# Designing a nanobody against a Leuconostoc NUDIX domain, one mutation at a time

The target is a NUDIX domain-containing protein from Leuconostoc. NUDIX proteins are typically hydrolases that act on nucleoside diphosphate compounds. The binder is a nanobody, and both chains are numbered sequentially from their first residue.

Target sequence: MNTTPVIFNKIPKHFDSILILQFIDNKLVFVRNKKRKWELTGGKREPGETALQTVIRESYEESGAEIDPSSLKIIGYYRLSSGHTTLISTVDVLEFTDIPESSETVERIVSDKPLSPEMLSWQDNVYSDIFKKLNWGIYE

Starting nanobody: EVQLVESGGGQVETGGSLRLSCQASGSTSDIRMQAWFRQRPGKEREFVATILMRSGRTTYGSSVKGRFTISRDNAKSTVYLQMNSLKPEDTAVYYCYALLKRSQSWGQGTQVTVSS

Here is the predicted structure of the unmutated complex.
């Protein structure tokens, strides 16, 4: 059972990665990794980057998305047993370009609902906890 | 590869105006968007304004919206920041930024000082 506590409404002092929920018209961008399946965008911080700089770079590199920097919200984080800390963020997409050829991802989709579990790269609680917090894509 | 050179900084009184310029050189066709950031004394670098190269869309940080305007002259590969109704809290080093296909580029920064 892979349960990772997701902490909302608190921002840690340090982060190693950022998970990026890219929204356009209340729909969410997912990307297909060439070695995995479908997932939300995100990636590791490079030395010296702020959260905003990481979001700008990773959004373009993974999905070809050019985001509105003023829309960035850090809504929480999760931490693995190793101590690896991932910020959870939302941004608005202004427009798409082609996904760079160097990218680890090969495709993007814009969805008005969560993808089915068998499509996803990860089978843990993190996405569902975030969607519940944001009141997005939950039919109950 | 892209180099960015800012100019137009200086001292100005409250309520005044300045126009910053950022000239890009090198592989300028690779630029996807340009932006201005600033670093106020004792603060982290913060977003000011952006312009997307393809669509020309602009967005602004909340503290400058309505007072600052970002624009681009494609023929000169130059991005401008028109700063009006300046306040002492606008005092900062202003940096030009470009997002490219495989990298990011920053200018050296230009100081803007707004006196009371």
């Amino acid at each position: 059972m892979n349960t990772t506590p997701v902490i909302f409404n608190k921002i840690p002092k340090h982060f190693d990665s950022i998970l990026i929920l890219q929204f356009i018209d209340n729909k969410l961008v997912f990307v297909r990794n060439k070695k995995r399946k479908w997932e939300l965008t995100g990636g590791k911080r490079e030395p010296g980057e702020t959260a905003l700089q990481t979001v700008i770079r990773e959004s373009y590199e993974e999905s070809g998305a050019e985001i509105d920097p003023s829309s960035l919200k850090i809504i929480g984080y999760y931490r693995l047993s190793s101590g690896h800390t991932t910020l959870i963020s939302t941004v608005d997409v202004l427009e798409f370009t082609d996904i760079p050829e160097s990218s680890e991802t090969v495709e993007r989709i814009v969805s008005d609902k969560p993808l089915s579990p068998e499509m996803l790269s990860w089978q843990d609680n993190v996405y569902s906890d975030i969607f519940k917090k944001l009141n997005w894509g939950i039919y109950e | 590869e892209v180099q960015l050179v800012e100019s137009g900084g200086g001292q100005v009184e409250t309520g005044g105006s300045l126009r910053l310029s950022c000239q890009a050189s090198g592989s300028t066709s690779d630029i996807r968007m340009q932006a201005w950031f600033r670093q106020r004394p004792g603060k982290e670098r913060e977003f000011v304004a952006t312009i997307l190269m393809r669509s020309g869309r602009t967005t602004y940080g909340s503290s400058v919206k309505g007072r600052f305007t970002i624009s681009r002259d494609n023929a000169k590969s130059t991005v401008y920041l028109q700063m009006n109704s300046l306040k002492p809290e606008d005092t900062a080093v202003y940096y030009c930024y470009a997002l490219l296909k495989r990298s990011q580029s920053w200018g050296q920064g230009t100081q803007v000082t707004v006196s009371s």

Every structure and every outcome described here was computed; none was measured in a laboratory.

The site combines a helix, a strand and the loops beside them. On the target's helix sit L52, Q53, I56 and Y60, and a strand supplies L94, E95 and F96. E66 and D68 lie nearby, with P69 and S70 at one edge. The surface is therefore greasy in the middle and rich in negative charge around it.

In the starting model, the nanobody lays CDR2 along the strand, with its L52 against the target's E66, L94 and E95. R32 of CDR1 and L99 of CDR3 reach the helix, while framework residues F37, F47 and W106 fill in the sides. Each design below changes the running best, which at first is this starting nanobody.

## CDR2 and CDR1, from strand to helix

What happens if T59, near the end of CDR2, becomes an aspartate (T59D)? The design is much less likely to bind, by the model, and the running best stays as it was. T59 had hydrogen-bonded to the target's D68 and rested against D68 and L94. With D59, the model no longer settles on a confident placement. A likely reason is charge: aspartate puts a second negative group beside D68.

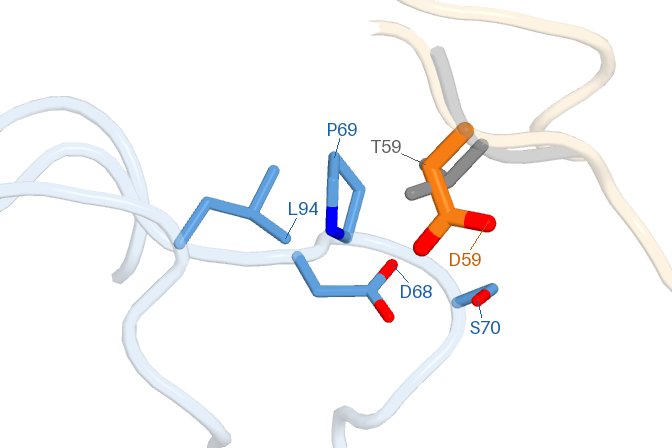
Close-up of T59D, with the old side chain gray, the new one orange, and the target's D68, P69, S70 and L94 blue. Throughout, dashed lines are the polar contacts of just the one model drawn; the text counts only contacts that most of the models share.

Can R32 in CDR1 be swapped for the other long, positively charged residue (R32K)? The modelled interaction becomes far weaker, and R32 is kept. The arginine had lain against the target's Y60; the lysine version has no dependable pose. Since both residues are positive, charge alone does not seem to be enough. Arginine's flat, wide head group may suit an aromatic ring better than lysine's slim tip.

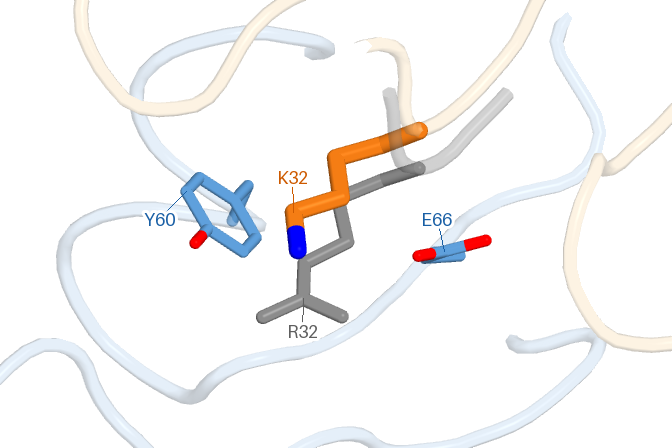
Close-up of R32K beside the target's Y60 and E66.

What if the helix is offered two aromatic rings, through R32Y in CDR1 and L99Y in CDR3? By the model this pair is much less likely to bind, and neither mutation is carried forward. R32 had touched the target's Y60, and L99 had touched both I56 and Y60. Neither tyrosine is placed with confidence. R32Y removes a positive charge near E66, which may matter, but the pair cannot show which mutation does the harm.

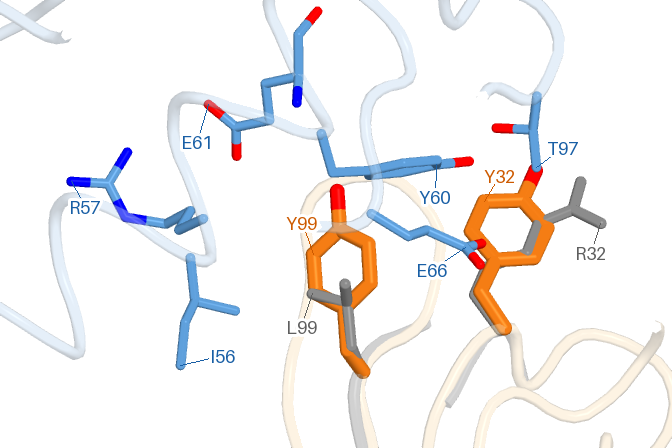
R32Y and L99Y laid onto the earlier design's pose, near the target's I56, R57, Y60, E61, E66 and T97.

Does a larger polar side chain work at S55, in the middle of CDR2 (S55N)? Predicted binding drops sharply, so the serine stays. S55 had hydrogen-bonded to the target's E95, and the asparagine design loses its confident pose. Asparagine can also form hydrogen bonds, so its extra size is the more likely problem.

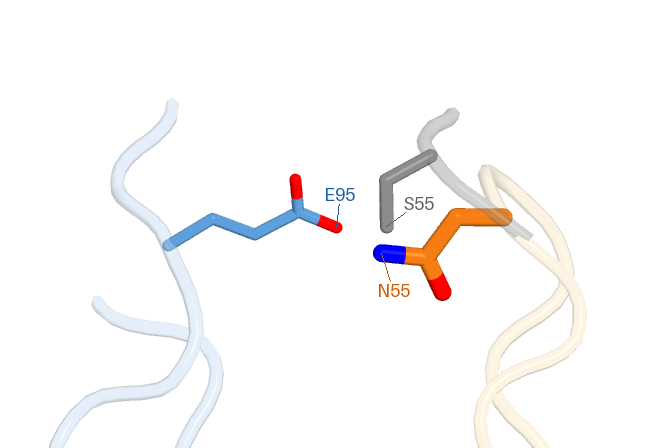
Close-up of S55N facing the target's E95.

## The CDR3 loop beside Y60

Would a bulkier, aromatic residue at position 100 of CDR3 help (L100F)? The model rates the design less likely to bind, and L100 is retained. The leucine was only grazing the target's Y60, and the phenylalanine does no more than that. The contacts leave the drop unexplained.

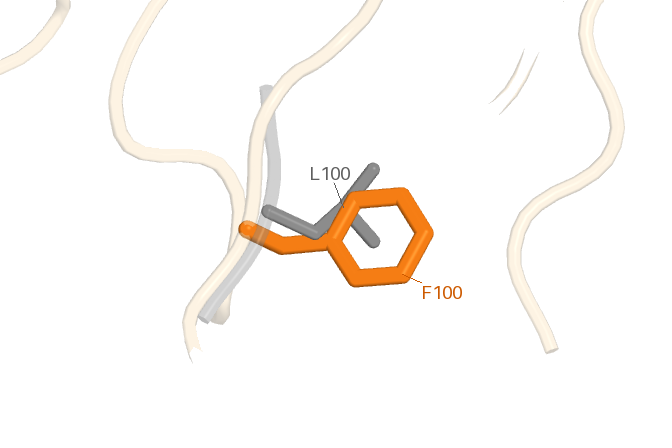
Close-up of L100F, with no target residue near enough to be drawn.

What if K101, next along the loop, trades its charge for a greasy side chain (K101L)? The modelled interaction gets weaker, and the lysine remains. Yet the contacts look richer. L101 rests on the target's Y60, which K101 had only skimmed, while the nanobody's R32 gains a salt bridge with E66 and a contact with T97. Nothing in this picture accounts for the poorer prediction.

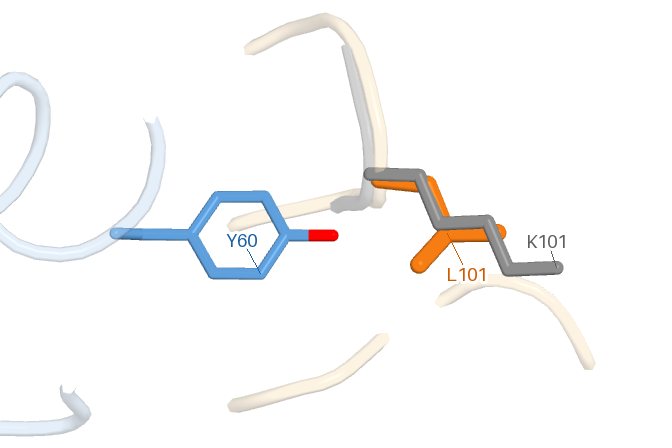
Close-up of K101L at the target's Y60.

How does the design fare with a short side chain in CDR1 and a ring in CDR3, through R32T and R102Y? It is less likely to bind, by the model, and both original residues stay. T32 still touches the target's Y60, Y102 sits more firmly on S102 than R102 did, and the nanobody's R54 gains a contact with T97. Against those gains, the pair removes two positive charges from a binder facing an acidic site. That may be the cost, though the two mutations cannot be told apart.

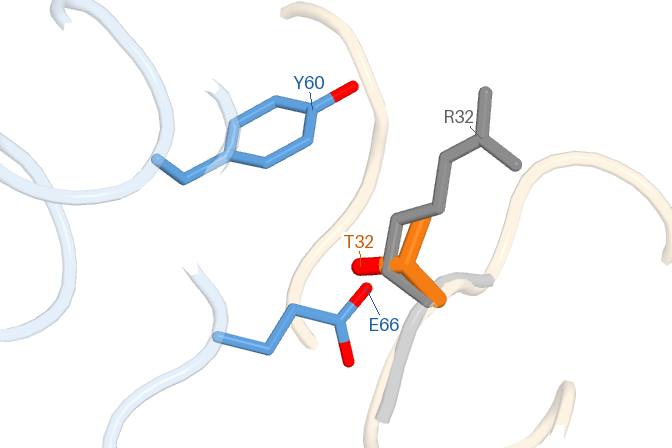
Close-up of R32T near the target's Y60 and E66.

## The CDR2 core against the strand

Can the middle of CDR2 become more polar at one position and shorter at another, with L52H and R57T? Predicted binding falls steeply, and the running best is unchanged. The nanobody's L52 had been packed among the target's E66, L94 and E95. Its R57 had lain on L94 and hydrogen-bonded to that residue's backbone. Neither replacement has a trustworthy position. Histidine is a less greasy partner for L94, and threonine is too short to replace arginine's reach, but the blame cannot be divided.

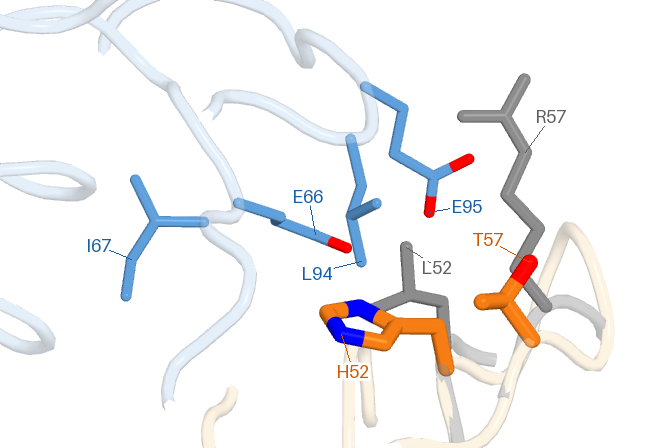
Close-up of L52H and R57T near the target's E66, I67, L94 and E95.

## The CDR3 loop, revisited

What does removing the side chain at position 103 of CDR3 do (S103G)? This design is more likely to bind, by the model, and becomes the new running best. S103 had no steady contact with the target, and G103 merely brushes E61. So slight a contact hardly explains the gain. Glycine does make a chain more flexible, which might let the loop settle differently.

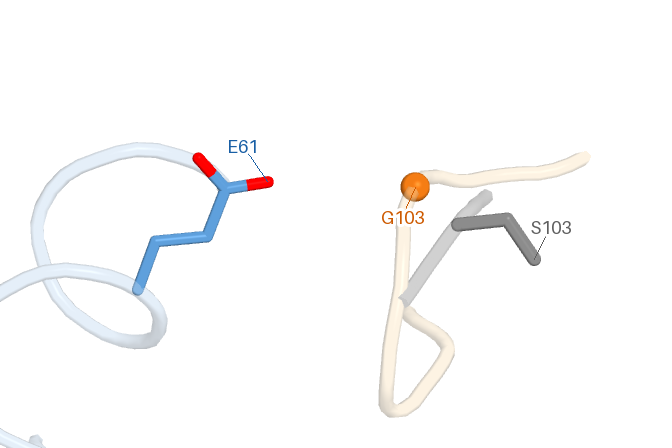
Close-up of S103G near the target's E61.

With G103 in place, what if the same loop is trimmed at two more positions, L99G and K101T? The modelled interaction gets stronger again, and both mutations join S103G in the running best. On contacts alone this is surprising. L99 had rested on the target's I56 and Y60, and G99 touches nothing steadily; T101 only skims Y60, as K101 did. The contacts lost at these positions do not explain the improvement, and the pair does not reveal which mutation brings it.

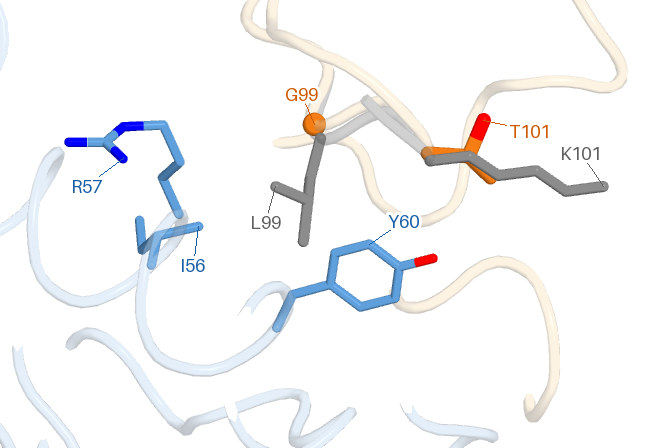
Close-up of L99G and K101T near the target's I56, R57 and Y60.

## CDR2 along E95, F96 and D68

Is the hydroxyl group of S55 needed, or will a plain alanine do (S55A)? The model finds this version less likely to bind, so S55 stays. The hydrogen bond to the target's E95 disappears, leaving only a glancing contact. The nanobody's R54 also loses its hydrogen bond to the backbone of F96. Alanine is small enough but has no polar group to offer E95, a plausible reason for the decline.

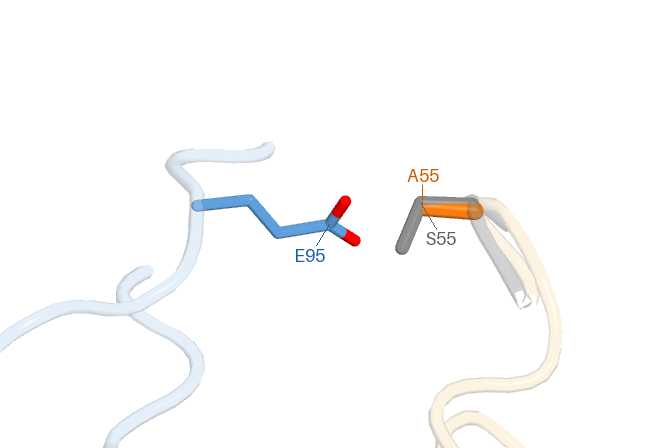
Close-up of S55A at the target's E95.

Could a histidine at position 59 make a better neighbour for D68 (T59H)? Predicted binding is far weaker, and T59 is kept. H59 still lies on the target's L94 but loses D68 altogether. Nearby, the nanobody's T50 lets go of P69, and R57 exchanges its packing on L94 for a salt bridge with E95. Histidine is much bulkier than threonine, which may be what disturbs this closely packed edge.

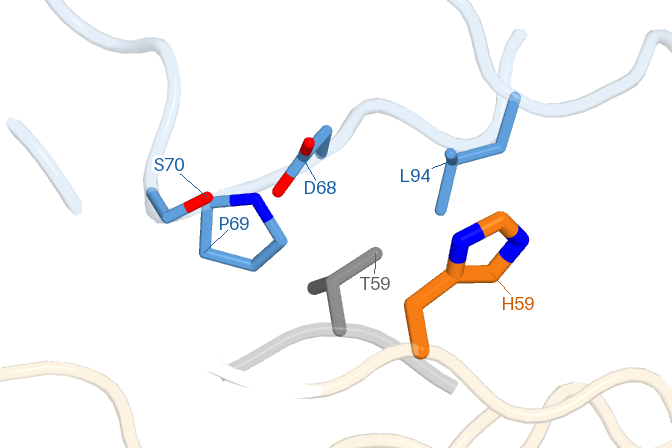
Close-up of T59H among the target's D68, P69, S70 and L94.

What if R54, also in CDR2, becomes a shorter, uncharged polar residue (R54N)? The prediction barely moves, and the running best keeps its arginine. R54 hydrogen-bonds to the backbone of the target's F96, whereas N54 hydrogen-bonds to E95 instead. One polar link appears to stand in for the other.

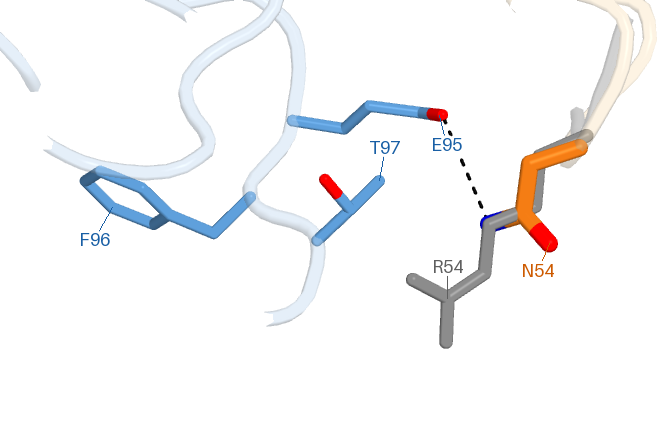
Close-up of R54N beside the target's E95, F96 and T97.

How about tyrosines in both loops, with R54Y in CDR2 and T101Y in CDR3? By the model the design is much less likely to bind, and neither tyrosine is adopted. The running best has R54 bonded to the backbone of F96 and T101 just skimming Y60; the new pair yields no reliable pose. Two bulky rings arrive together, so either or both could be at fault.

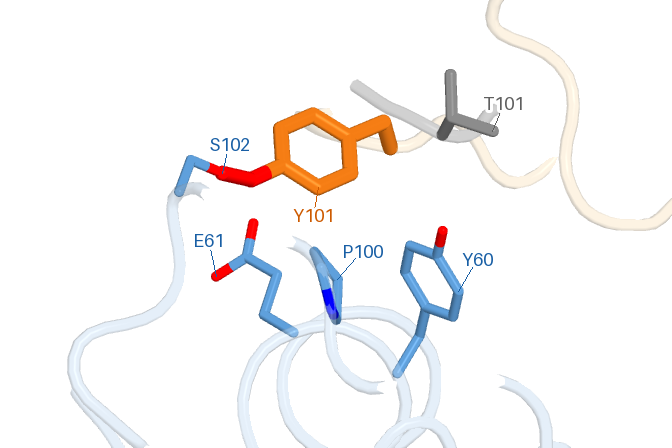
Close-up of T101Y near the target's Y60, E61, P100 and S102.

What if two arginines are lost at once, through R32N in CDR1 and R57G in CDR2? The modelled interaction weakens greatly, and both arginines stay. In the running best, R32 forms a salt bridge with the target's E66, touches Y60 and hydrogen-bonds to the backbone of I56, while R57 holds the backbone of L94. The double mutant has no confident placement. Losing two positive charges near acidic residues is a reasonable explanation, though not one that separates the two.

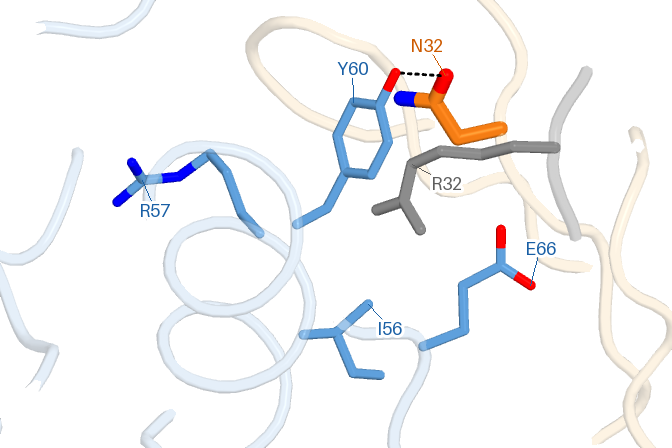
Close-up of R32N near the target's I56, R57, Y60 and E66.

Can position 54 take a stiff residue with no polar side chain (R54P)? Predicted binding collapses, and R54 remains. The hydrogen bond to the backbone of F96 is gone, and with it any confident pose. Proline's side chain cannot form hydrogen bonds, and its ring restricts the loop's shape; either could be responsible.

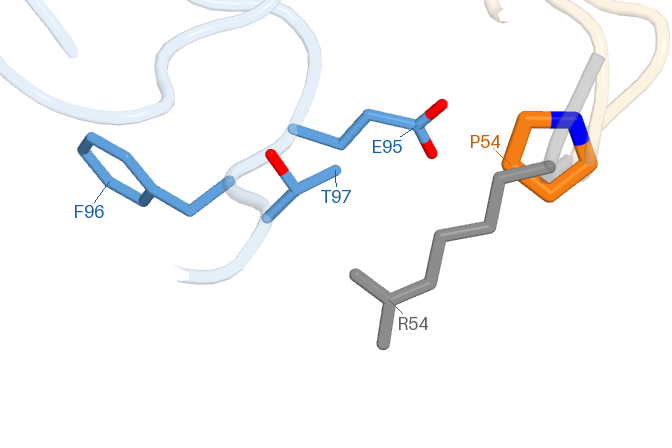
Close-up of R54P beside the target's E95, F96 and T97.

## The far end of CDR3, and CDR2 once more

Does a negative charge at position 104, late in CDR3, change anything (Q104E)? The model sees almost no difference, and Q104 is kept. The glutamine had only grazed the target's E49 and Q53, while E104 hydrogen-bonds to Q53. Having another negative charge near E49 may offset that new bond.

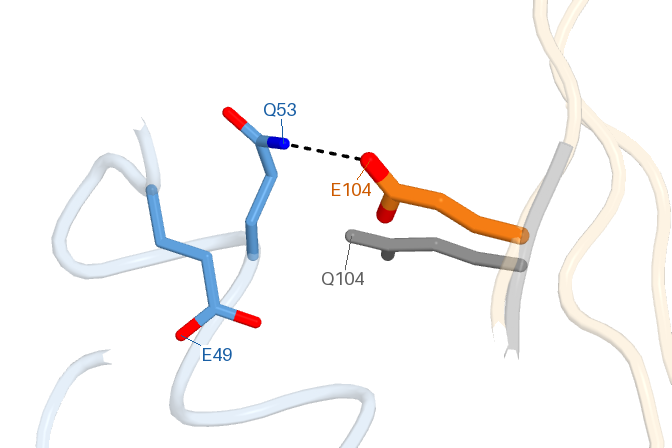
Close-up of Q104E near the target's E49 and Q53.

Would larger side chains fill the centre of CDR2 better, with L52F and S55Q? This design is much less likely to bind, by the model, and the running best stands. F52 still packs on the target's E66 and L94 but leaves E95, which Q55 now only grazes. The nanobody's R54 and T59 also lose their hydrogen bonds, to the backbone of F96 and to D68. The added bulk probably disturbs the fit, but the pair does not show which residue is to blame.

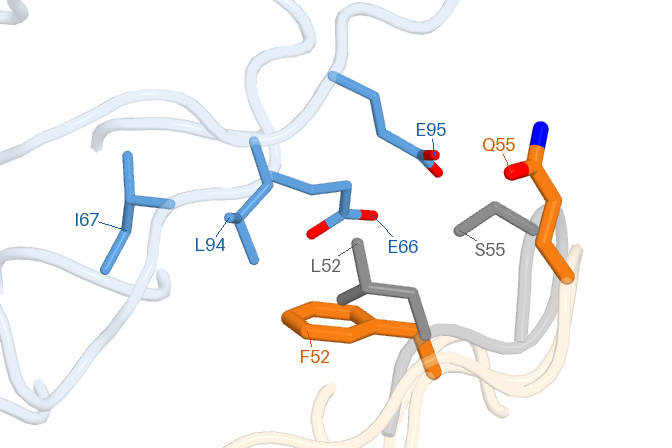
Close-up of L52F and S55Q near the target's E66, I67, L94 and E95.

The overall best is therefore the starting nanobody with S103G, L99G and K101T, predicted to be far more likely to bind than the start.

Final nanobody: EVQLVESGGGQVETGGSLRLSCQASGSTSDIRMQAWFRQRPGKEREFVATILMRSGRTTYGSSVKGRFTISRDNAKSTVYLQMNSLKPEDTAVYYCYAGLTRGQSWGQGTQVTVSS

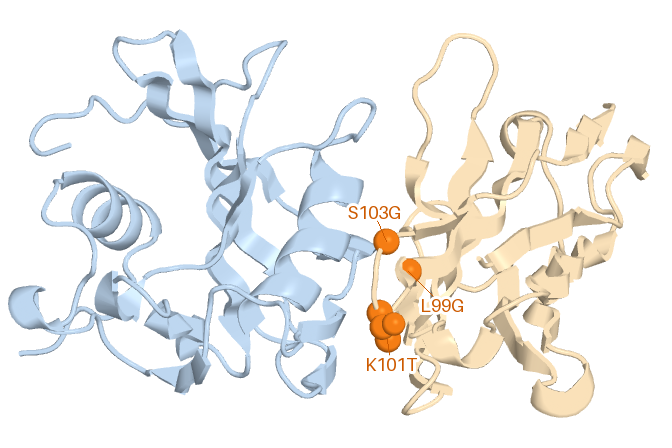
The whole final complex, with the target pale blue, the binder pale orange, and the side chains that differ from the start shown as orange spheres.

## What this target wants from a binder

The predictions favor a CDR2 that fits closely along the strand. Position 59 calls for a small polar residue: threonine reaches D68, while aspartate and histidine both fare far worse. Position 55 needs to be small and polar as well, since alanine weakens the prediction and asparagine hurts it more. Position 54 has some freedom, with asparagine about as good as arginine, but proline is a poor choice.

Leucine at 52 and arginine at 57 look well suited to the strand around L94. That advice is more tentative, because both were changed only alongside other residues. In CDR1, arginine at 32 is favored for the acidic, aromatic corner formed by E66 and Y60, and even lysine is a poor substitute.

CDR3 follows a different logic. The model prefers glycine at 103, and glycine at 99 together with threonine at 101, although their contacts do not show why. Phenylalanine at 100 and leucine at 101 each lower the prediction, so added grease beside Y60 is not a dependable route to better binding. F37, F47, T50 and W106 also line the modelled interface, but they were never varied, so how much they matter remains open.